Antibody Fv design against a bacterial gamma carbonic anhydrase family protein

The surface covered by this antibody Fv lay on a bacterial gamma carbonic anhydrase family protein. It consisted mostly of loops, with some strand residues and part of a helix, and it mixed charged side chains with hydrophobic ones.

Target sequence: MIRELGEKRPKIAESAFVSEAAYVVGDVEIGENSSVWPGAVLRAERFRIRIGSNSNIQDNCVVHAGFSDAEIGNNVTIAHGSMIHCARIGNHVFIGMHTVLNNQSEIDDFCMIGAYSMLKDHFKVPTRSLAVGIPVRIVRALNDQELERILSGSNFYVELAKEFKKSGL

Starting Fv: VH: QVQLKESGPGLVAPSQSLSITCTVSGFSVTKYEVHWVRQPPGKGLEWLGVIYLPGLTSYNSALMSRLSINRDNSKSQVFLKLNSLQTDDTAIYYCARASPDTWLAFDYWGQGTLVTVSA VL: DIQMTQSPASLSASVGETVTITCRASENIDNYLAWYQHKQGKSPQLLVYNADNLAEGVPSRFSGSGSGTQFSLKINSLQPEDFGSYYCQHAFRSSRTFGGGTKLEIK

Computed backbone of the complex, before any changes:
Amino acid sequence: MIRELGEKRPKIAESAFVSEAAYVVGDVEIGENSSVWPGAVLRAERFRIRIGSNSNIQDNCVVHAGFSDAEIGNNVTIAHGSMIHCARIGNHVFIGMHTVLNNQSEIDDFCMIGAYSMLKDHFKVPTRSLAVGIPVRIVRALNDQELERILSGSNFYVELAKEFKKSGL
Amino acid sequence: QVQLKESGPGLVAPSQSLSITCTVSGFSVTKYEVHWVRQPPGKGLEWLGVIYLPGLTSYNSALMSRLSINRDNSKSQVFLKLNSLQTDDTAIYYCARASPDTWLAFDYWGQGTLVTVSA
Amino acid sequence: DIQMTQSPASLSASVGETVTITCRASENIDNYLAWYQHKQGKSPQLLVYNADNLAEGVPSRFSGSGSGTQFSLKINSLQPEDFGSYYCQHAFRSSRTFGGGTKLEIK
């Protein structure tokens, strides 16, 4: 479901897929080939949500711009059940399942965050990092194979979203 | 043994293009980033850019309209191209390896190659 | 882009003295900062990574410190071979930035 809140209307690129079972409300922009999967909630009542191109917000994820903007770049995978609260994610990032990004946390380009991880308020993950844990620690830098995996994963979802959109789901 | 070596044209006229090749040995360009850095005469080090994968790069924002970086994995080479040269593009050009072991600091550098842009 | 501000721009000191060079980042970069030495006619060399880790082969008279936005490179018991230029660089974002440099001249 895609809903306005007063004058705040979602702007969704033509090629993007938003599941009928997702809920998208307020000042939300979704770029080309990005996708929002069943049970996901994107809620922007006072601040903005901006999602770039080729990114996927998987099942039961929540993105909330309650106290500041939430920004998600290009080729980002936010895996099932993750919570993005007033946080910024760069480009070419993989967020593992059930990960929590707290207020003003930031993940720079080319990062991979392990499943069941938590970023504290204002925590910053620098470029090309593997970060895991509750709270996260930076474990090491990513290698080229991991970067290739992030890209191939986001592209897989671009193609899967086309199939779902064609079927009217 | 890790080595990087730049090979460039030396002297280039304004408005033309600069092409420099970084040839590496002792490591794979698919496992370690190679960055480009230059130093104009009497000035500091200036980062130019990096290639991660074909079609995936990061460039100095002041130069990105003129700059391209490509890679040939089979030849262990990284290429820098800078278009529309001006005299203030005169500099020593370096390639440098970023290493995961040093959290992507530049642990090995080439010897550098001087490129002079002059009519 | 992150701006890196080094000070002083130049510094003269005698052999045996201790010198400190500072670097300020325009935003919080945690500890993702490197220091390089660059002698005229040579390639730059990595001295310190992650703010306070010495690179392999670097003498223990070099030390780095700091986090967030403020960082320092300290050279204890200055030696004649330490003259040259010193640069900080963040490794926090994909787009790198060097500081303006500090020229260290041995008196």

Binder residues carry H: for the heavy chain or L: for the light chain, and target residues have no prefix. Numbering is sequential along each chain and follows no antibody scheme. All structures and outcomes were computed, and none was confirmed by experiment.

In the starting model, the heavy chain met Arg128 through CDR-H1 and CDR-H3, covered His92, Phe110 and Leu147 with CDR-H2, and laid CDR-H3 along Ile138 to Ala141. The light chain reached Lys124, Pro126, Thr127 and the acidic residues Glu106, Asp108 and Asp109. Each candidate was made from the best design so far and compared with it.

The first candidate changed the binder by H:E33L, and the predicted result was impaired binding. H:Glu33 in CDR-H1 had rested against Arg128 and formed a salt bridge with it. Leucine is of similar size but cannot pair with a positive charge, which probably explained the loss. The variant could not be placed reliably on the target, and the starting design was kept.

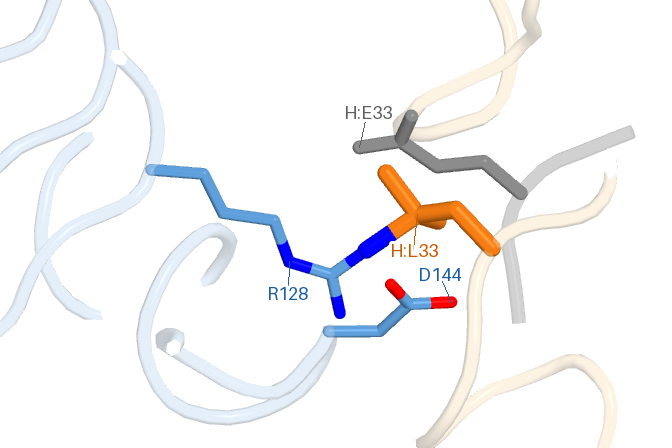
H:E33L near Arg128 and Asp144, with the old side chain in gray, the new one in orange and target residues in blue. Each close-up shows one of several predicted models, with close polar atoms joined by dashes; the text follows the consensus of the predictions, so the two can differ.

Relative to the starting design, H:Y52D was likely detrimental to binding. The ring of H:Tyr52 in CDR-H2 had lain against Phe110 and Leu147. No dependable arrangement emerged for the aspartate, but a short, charged side chain would be expected to cover such a hydrophobic patch poorly. The replacement was dropped.

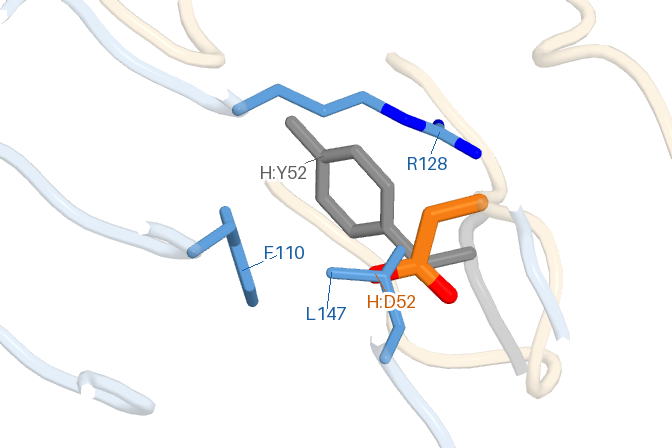
H:Y52D with Phe110, Arg128 and Leu147.

As far as predicted binding went, H:W103Y+L:D30S+L:S94W was detrimental. H:Trp103 in CDR-H3 had covered Ile138, Val139 and Arg140, while L:Asp30 in CDR-L1 had only grazed Lys124. L:Ser94 in CDR-L3 had made hydrogen bonds with Asp108 and Asp109 and touched Phe110. A smaller ring on the strand or a bulky one beside the acidic loop could each have hurt, but the new contacts were uncertain and the effects could not be separated. None of the three was kept.

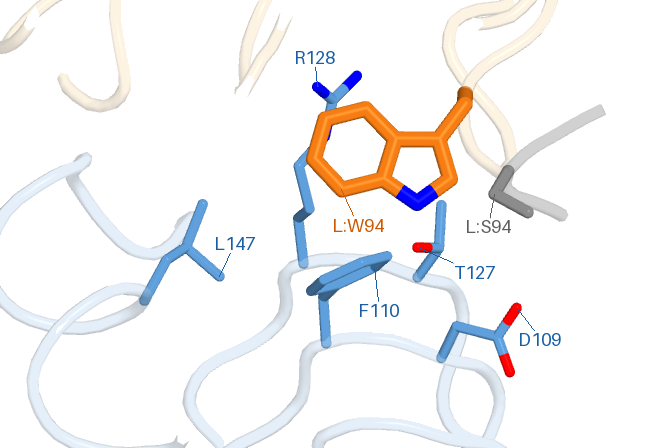
L:S94W with Asp109, Phe110, Thr127, Arg128 and Leu147.

Judged against the starting design, the modelled hold of H:Y52W on the target was far firmer. The tryptophan stayed on Phe110, while H:Pro54 took up contact with Leu147. H:Lys31 replaced the framework residue H:Arg71 as the salt-bridge partner of Asp144, and H:Trp103 reached Ala141. H:Leu53 left Glu148, and H:Glu33 lost its close packing against Arg128 but kept the charge pair. The larger ring seemed to settle the surrounding loops into a better fit. This became the best design so far.

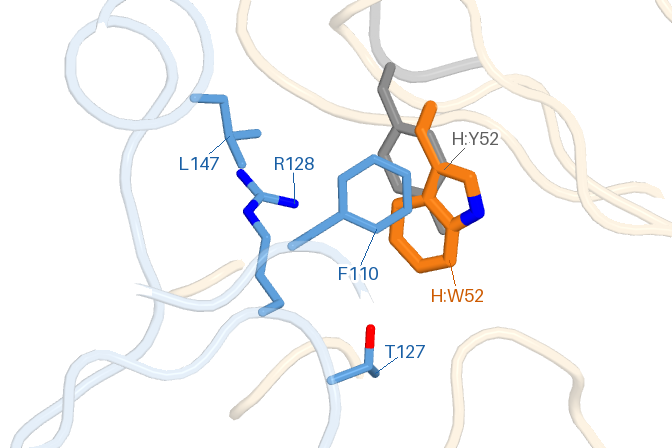
H:Y52W with Phe110, Thr127, Arg128 and Leu147.

H:L104Y was a large loss for predicted binding. H:Leu104 in CDR-H3 had sat against Arg128, and with tyrosine there the model found no convincing complex. A rigid, wider ring may have crowded the arginine and disturbed its pairing with H:Glu33. The candidate was discarded.

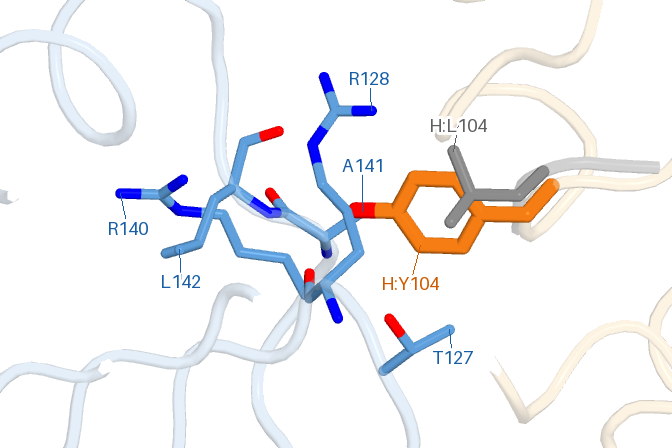
H:L104Y with Thr127, Arg128, Arg140, Ala141 and Leu142.

With H:L53S+H:L104M, engagement with the target likely intensified. H:Leu53 in CDR-H2 had pressed against Asp144 and Leu147, whereas serine only brushed them. H:Met104 preserved the contact with Arg128, and H:Trp103 lost its contact with Ile138. The thinner packing did not explain the gain. A small polar residue may have been easier to accommodate beside Asp144, or flexible methionine may have followed the arginine better, but neither was tested alone. Both were carried forward.

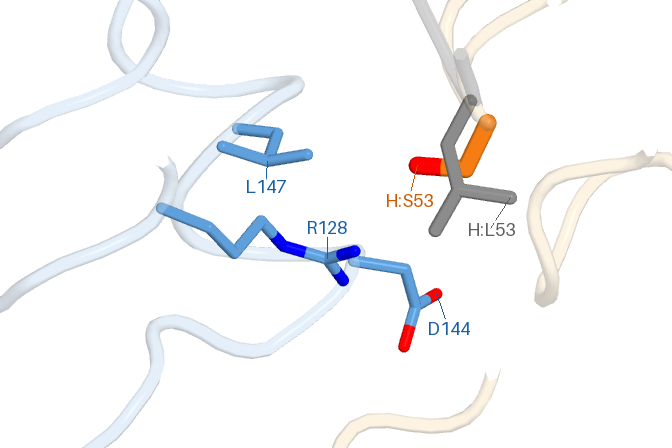
H:L53S with Arg128, Asp144 and Leu147.

The binder was next changed by H:P100E, and a severe impairment of computed binding followed. H:Pro100 in CDR-H3 had made only glancing contact with Arg128, Ala141 and Leu142, and the glutamate's position could not be established. Lost contacts hardly accounted for so large an effect. Proline restricts the backbone, so the loop may have depended on it with the neighbours it then had. The replacement was not adopted here.

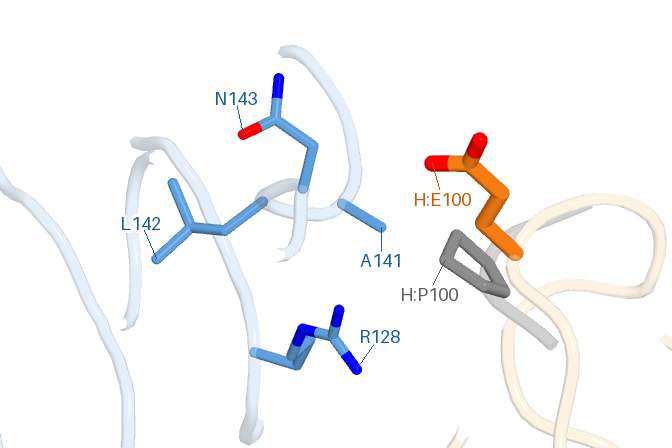
H:P100E with Arg128, Ala141, Leu142 and Asn143.

H:E33L, tried again on the best design so far, was predicted to be strongly detrimental. H:Glu33 had still formed its salt bridge with Arg128, and leucine again left the binding mode unresolved. A loss in two backgrounds supported the inference that this charge pair anchored the interface, and the glutamate stayed.

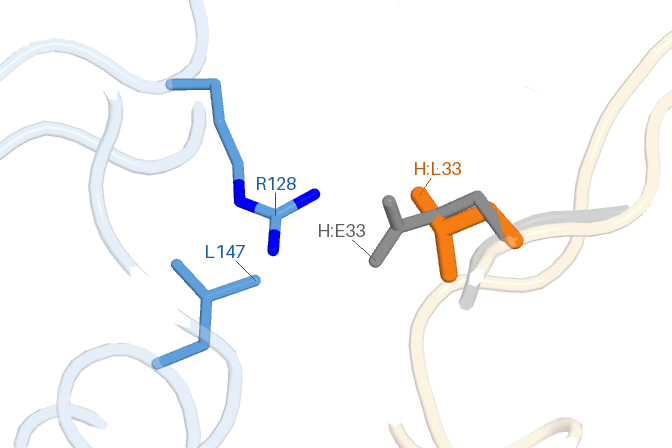
H:E33L with Arg128 and Leu147.

For modelled binding, H:T30S+L:S94T was highly detrimental. H:Thr30 in CDR-H1 had scarcely reached Asp144, while L:Ser94 had nestled against Asp109 and hydrogen-bonded to it. Threonine keeps a hydroxyl, but its extra methyl group may not have fitted there. With no trustworthy structure of the variant, the heavy-chain replacement could not be ruled out as a cause. Both were dropped.

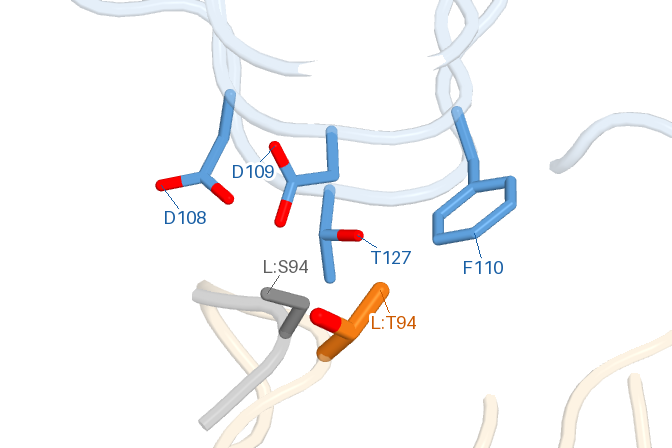
L:S94T with Asp108, Asp109, Phe110 and Thr127.

Against the best design so far, the predicted hold of L:S94I was far looser. Isoleucine removed the hydroxyl available to Asp109 and brought a branched hydrocarbon to an acidic loop. Its contacts could not be assigned, but this single replacement showed that the position was sensitive in its own right. Serine was retained.

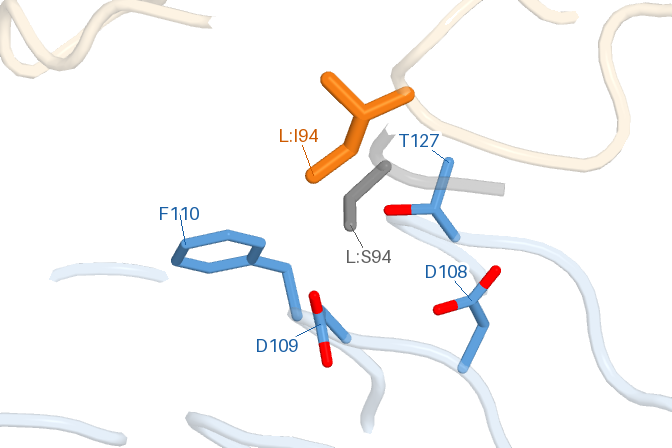
L:S94I with Asp108, Asp109, Phe110 and Thr127.

H:W52Y+H:W103D+L:Y32W was a heavy loss for computed binding. H:Trp52 had covered Phe110, H:Trp103 had lain on Arg140 and Ala141, and L:Tyr32 in CDR-L1 had rested on Pro126. The candidate reversed an earlier gain, removed a broad ring from the strand and enlarged the ring beside Pro126. Aspartate might in principle have paired with Arg140, but no credible complex supported that. The loss could not be apportioned, and all three were rejected.

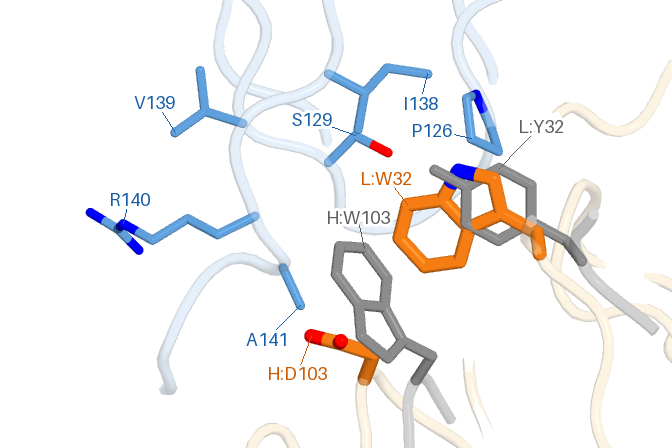
L:Y32W and H:W103D with Pro126, Ser129 and Ile138 to Ala141.

With L:S94Q, engagement with the target likely faded sharply. Serine had hydrogen-bonded to Asp109 at close range, whereas the glutamine variant had no well-defined placement. Because glutamine can also form hydrogen bonds, polarity alone appeared insufficient, and small size probably mattered too. Serine again stayed.

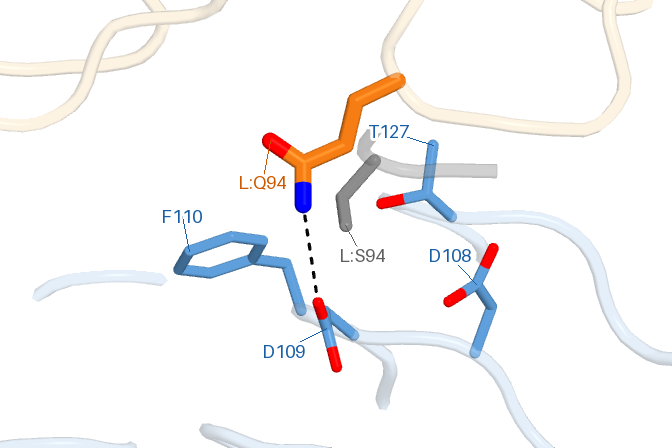
L:S94Q with Asp108, Asp109, Phe110 and Thr127.

Changing the binder by H:K31R+L:R93K+L:S94Y greatly impaired predicted binding. H:Lys31 in CDR-H1 had paired with Asp144. L:Arg93 in CDR-L3 had paired with Glu106 and Asp108, despite the nearby positive charges of Arg88 and Lys124. Both swaps preserved charge while altering reach and shape, and tyrosine put a large ring in place of the serine at Asp109. That ring was a plausible cause given the earlier results, although it was not isolated and the new geometry was unclear. Nothing was carried forward.

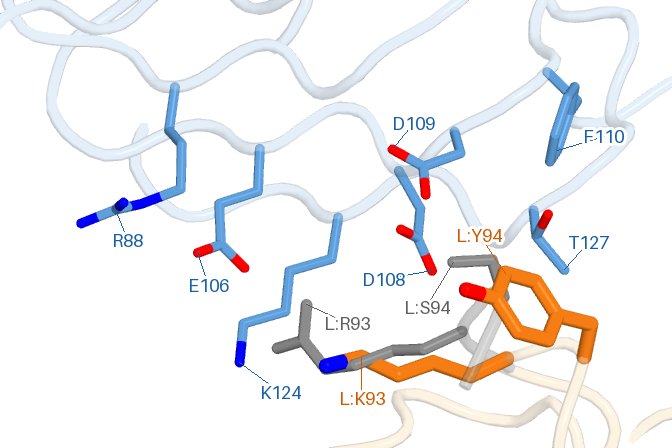
L:R93K and L:S94Y with Arg88, Glu106, Asp108, Asp109 and Lys124.

Relative to the best design so far, H:L56V+H:S99N+H:P100E was likely beneficial for binding. H:Val56 in CDR-H2 kept the leucine's contacts with His92 and Phe110. Neither H:Ser99 nor H:Asn99 in CDR-H3 touched the target consistently. H:Glu100 now formed a salt bridge with Arg128 and leaned on Asn143, where proline had offered little. Since H:P100E alone had fared very badly, its effect evidently depended on one or both companions, perhaps through the adjacent asparagine reshaping the loop. All three were kept.

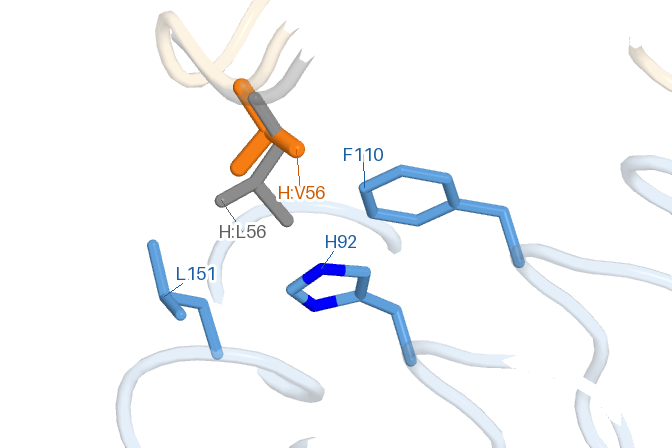
H:L56V with His92, Phe110 and Leu151.

L:S95A was a gain for predicted binding. Neither serine nor alanine at this CDR-L3 position made lasting contact with the target. The differences appeared in the heavy chain, where H:Glu100 and H:Met104 both gained contact with Ala141, although H:Glu100 also approached the like charge of Asp144. The benefit was presumably indirect, perhaps a shift in how the loops sat together. The alanine was kept.

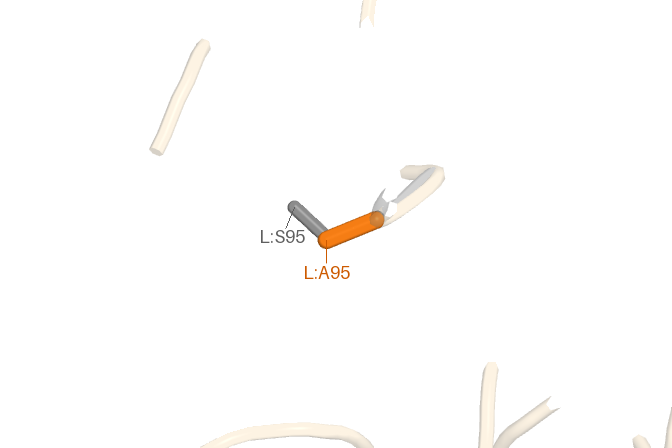
L:S95A, with no target residue near enough to be drawn.

The best design overall was H:Y52W+H:L53S+H:L56V+H:S99N+H:P100E+H:L104M+L:S95A. It was predicted to bind far better than the starting Fv, and its interface was modelled with confidence.

Final Fv: VH: QVQLKESGPGLVAPSQSLSITCTVSGFSVTKYEVHWVRQPPGKGLEWLGVIWSPGVTSYNSALMSRLSINRDNSKSQVFLKLNSLQTDDTAIYYCARANEDTWMAFDYWGQGTLVTVSA VL: DIQMTQSPASLSASVGETVTITCRASENIDNYLAWYQHKQGKSPQLLVYNADNLAEGVPSRFSGSGSGTQFSLKINSLQPEDFGSYYCQHAFRSARTFGGGTKLEIK

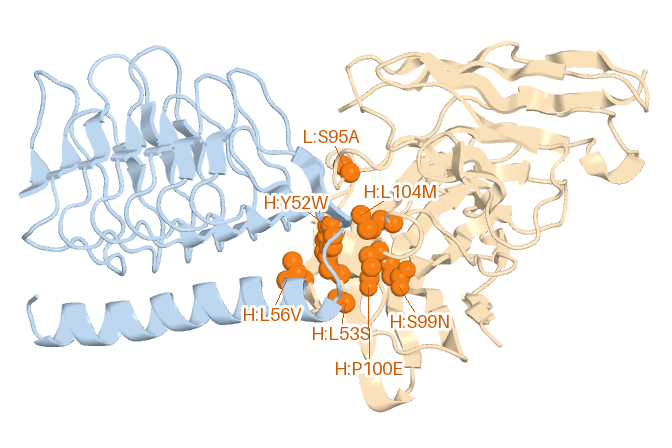
The whole final complex, with the target in pale blue, the binder in pale orange and side chains that differ from the start as orange spheres.

The predictions favored a binder that surrounded Arg128, with negative charge from H:Glu33 and H:Glu100 and packing from H:Trp52 and the flexible H:Met104. Next to it, the patch of His92, Phe110, Leu147 and Leu151 suited the large ring of H:Trp52 together with the compact H:Pro54 and H:Val56. H:Trp103 covered the strand at Ile138, Arg140 and Ala141, and H:Lys31 lay against Asp144. In the light chain, the aromatic L:Tyr32 and L:Phe92 covered Pro126, the backbone of L:Phe92 hydrogen-bonded to that of Thr127, L:Glu27 paired with Lys124, and the small, polar L:Ser94 met Asp109.

The predictions argued against a hydrophobic substitute for H:Glu33, a short acid in place of H:Trp52, a tyrosine in place of H:Met104, and larger side chains in place of L:Ser94. They favored H:Glu100 only once H:Val56 and H:Asn99 came with it, so that group was best treated as a unit.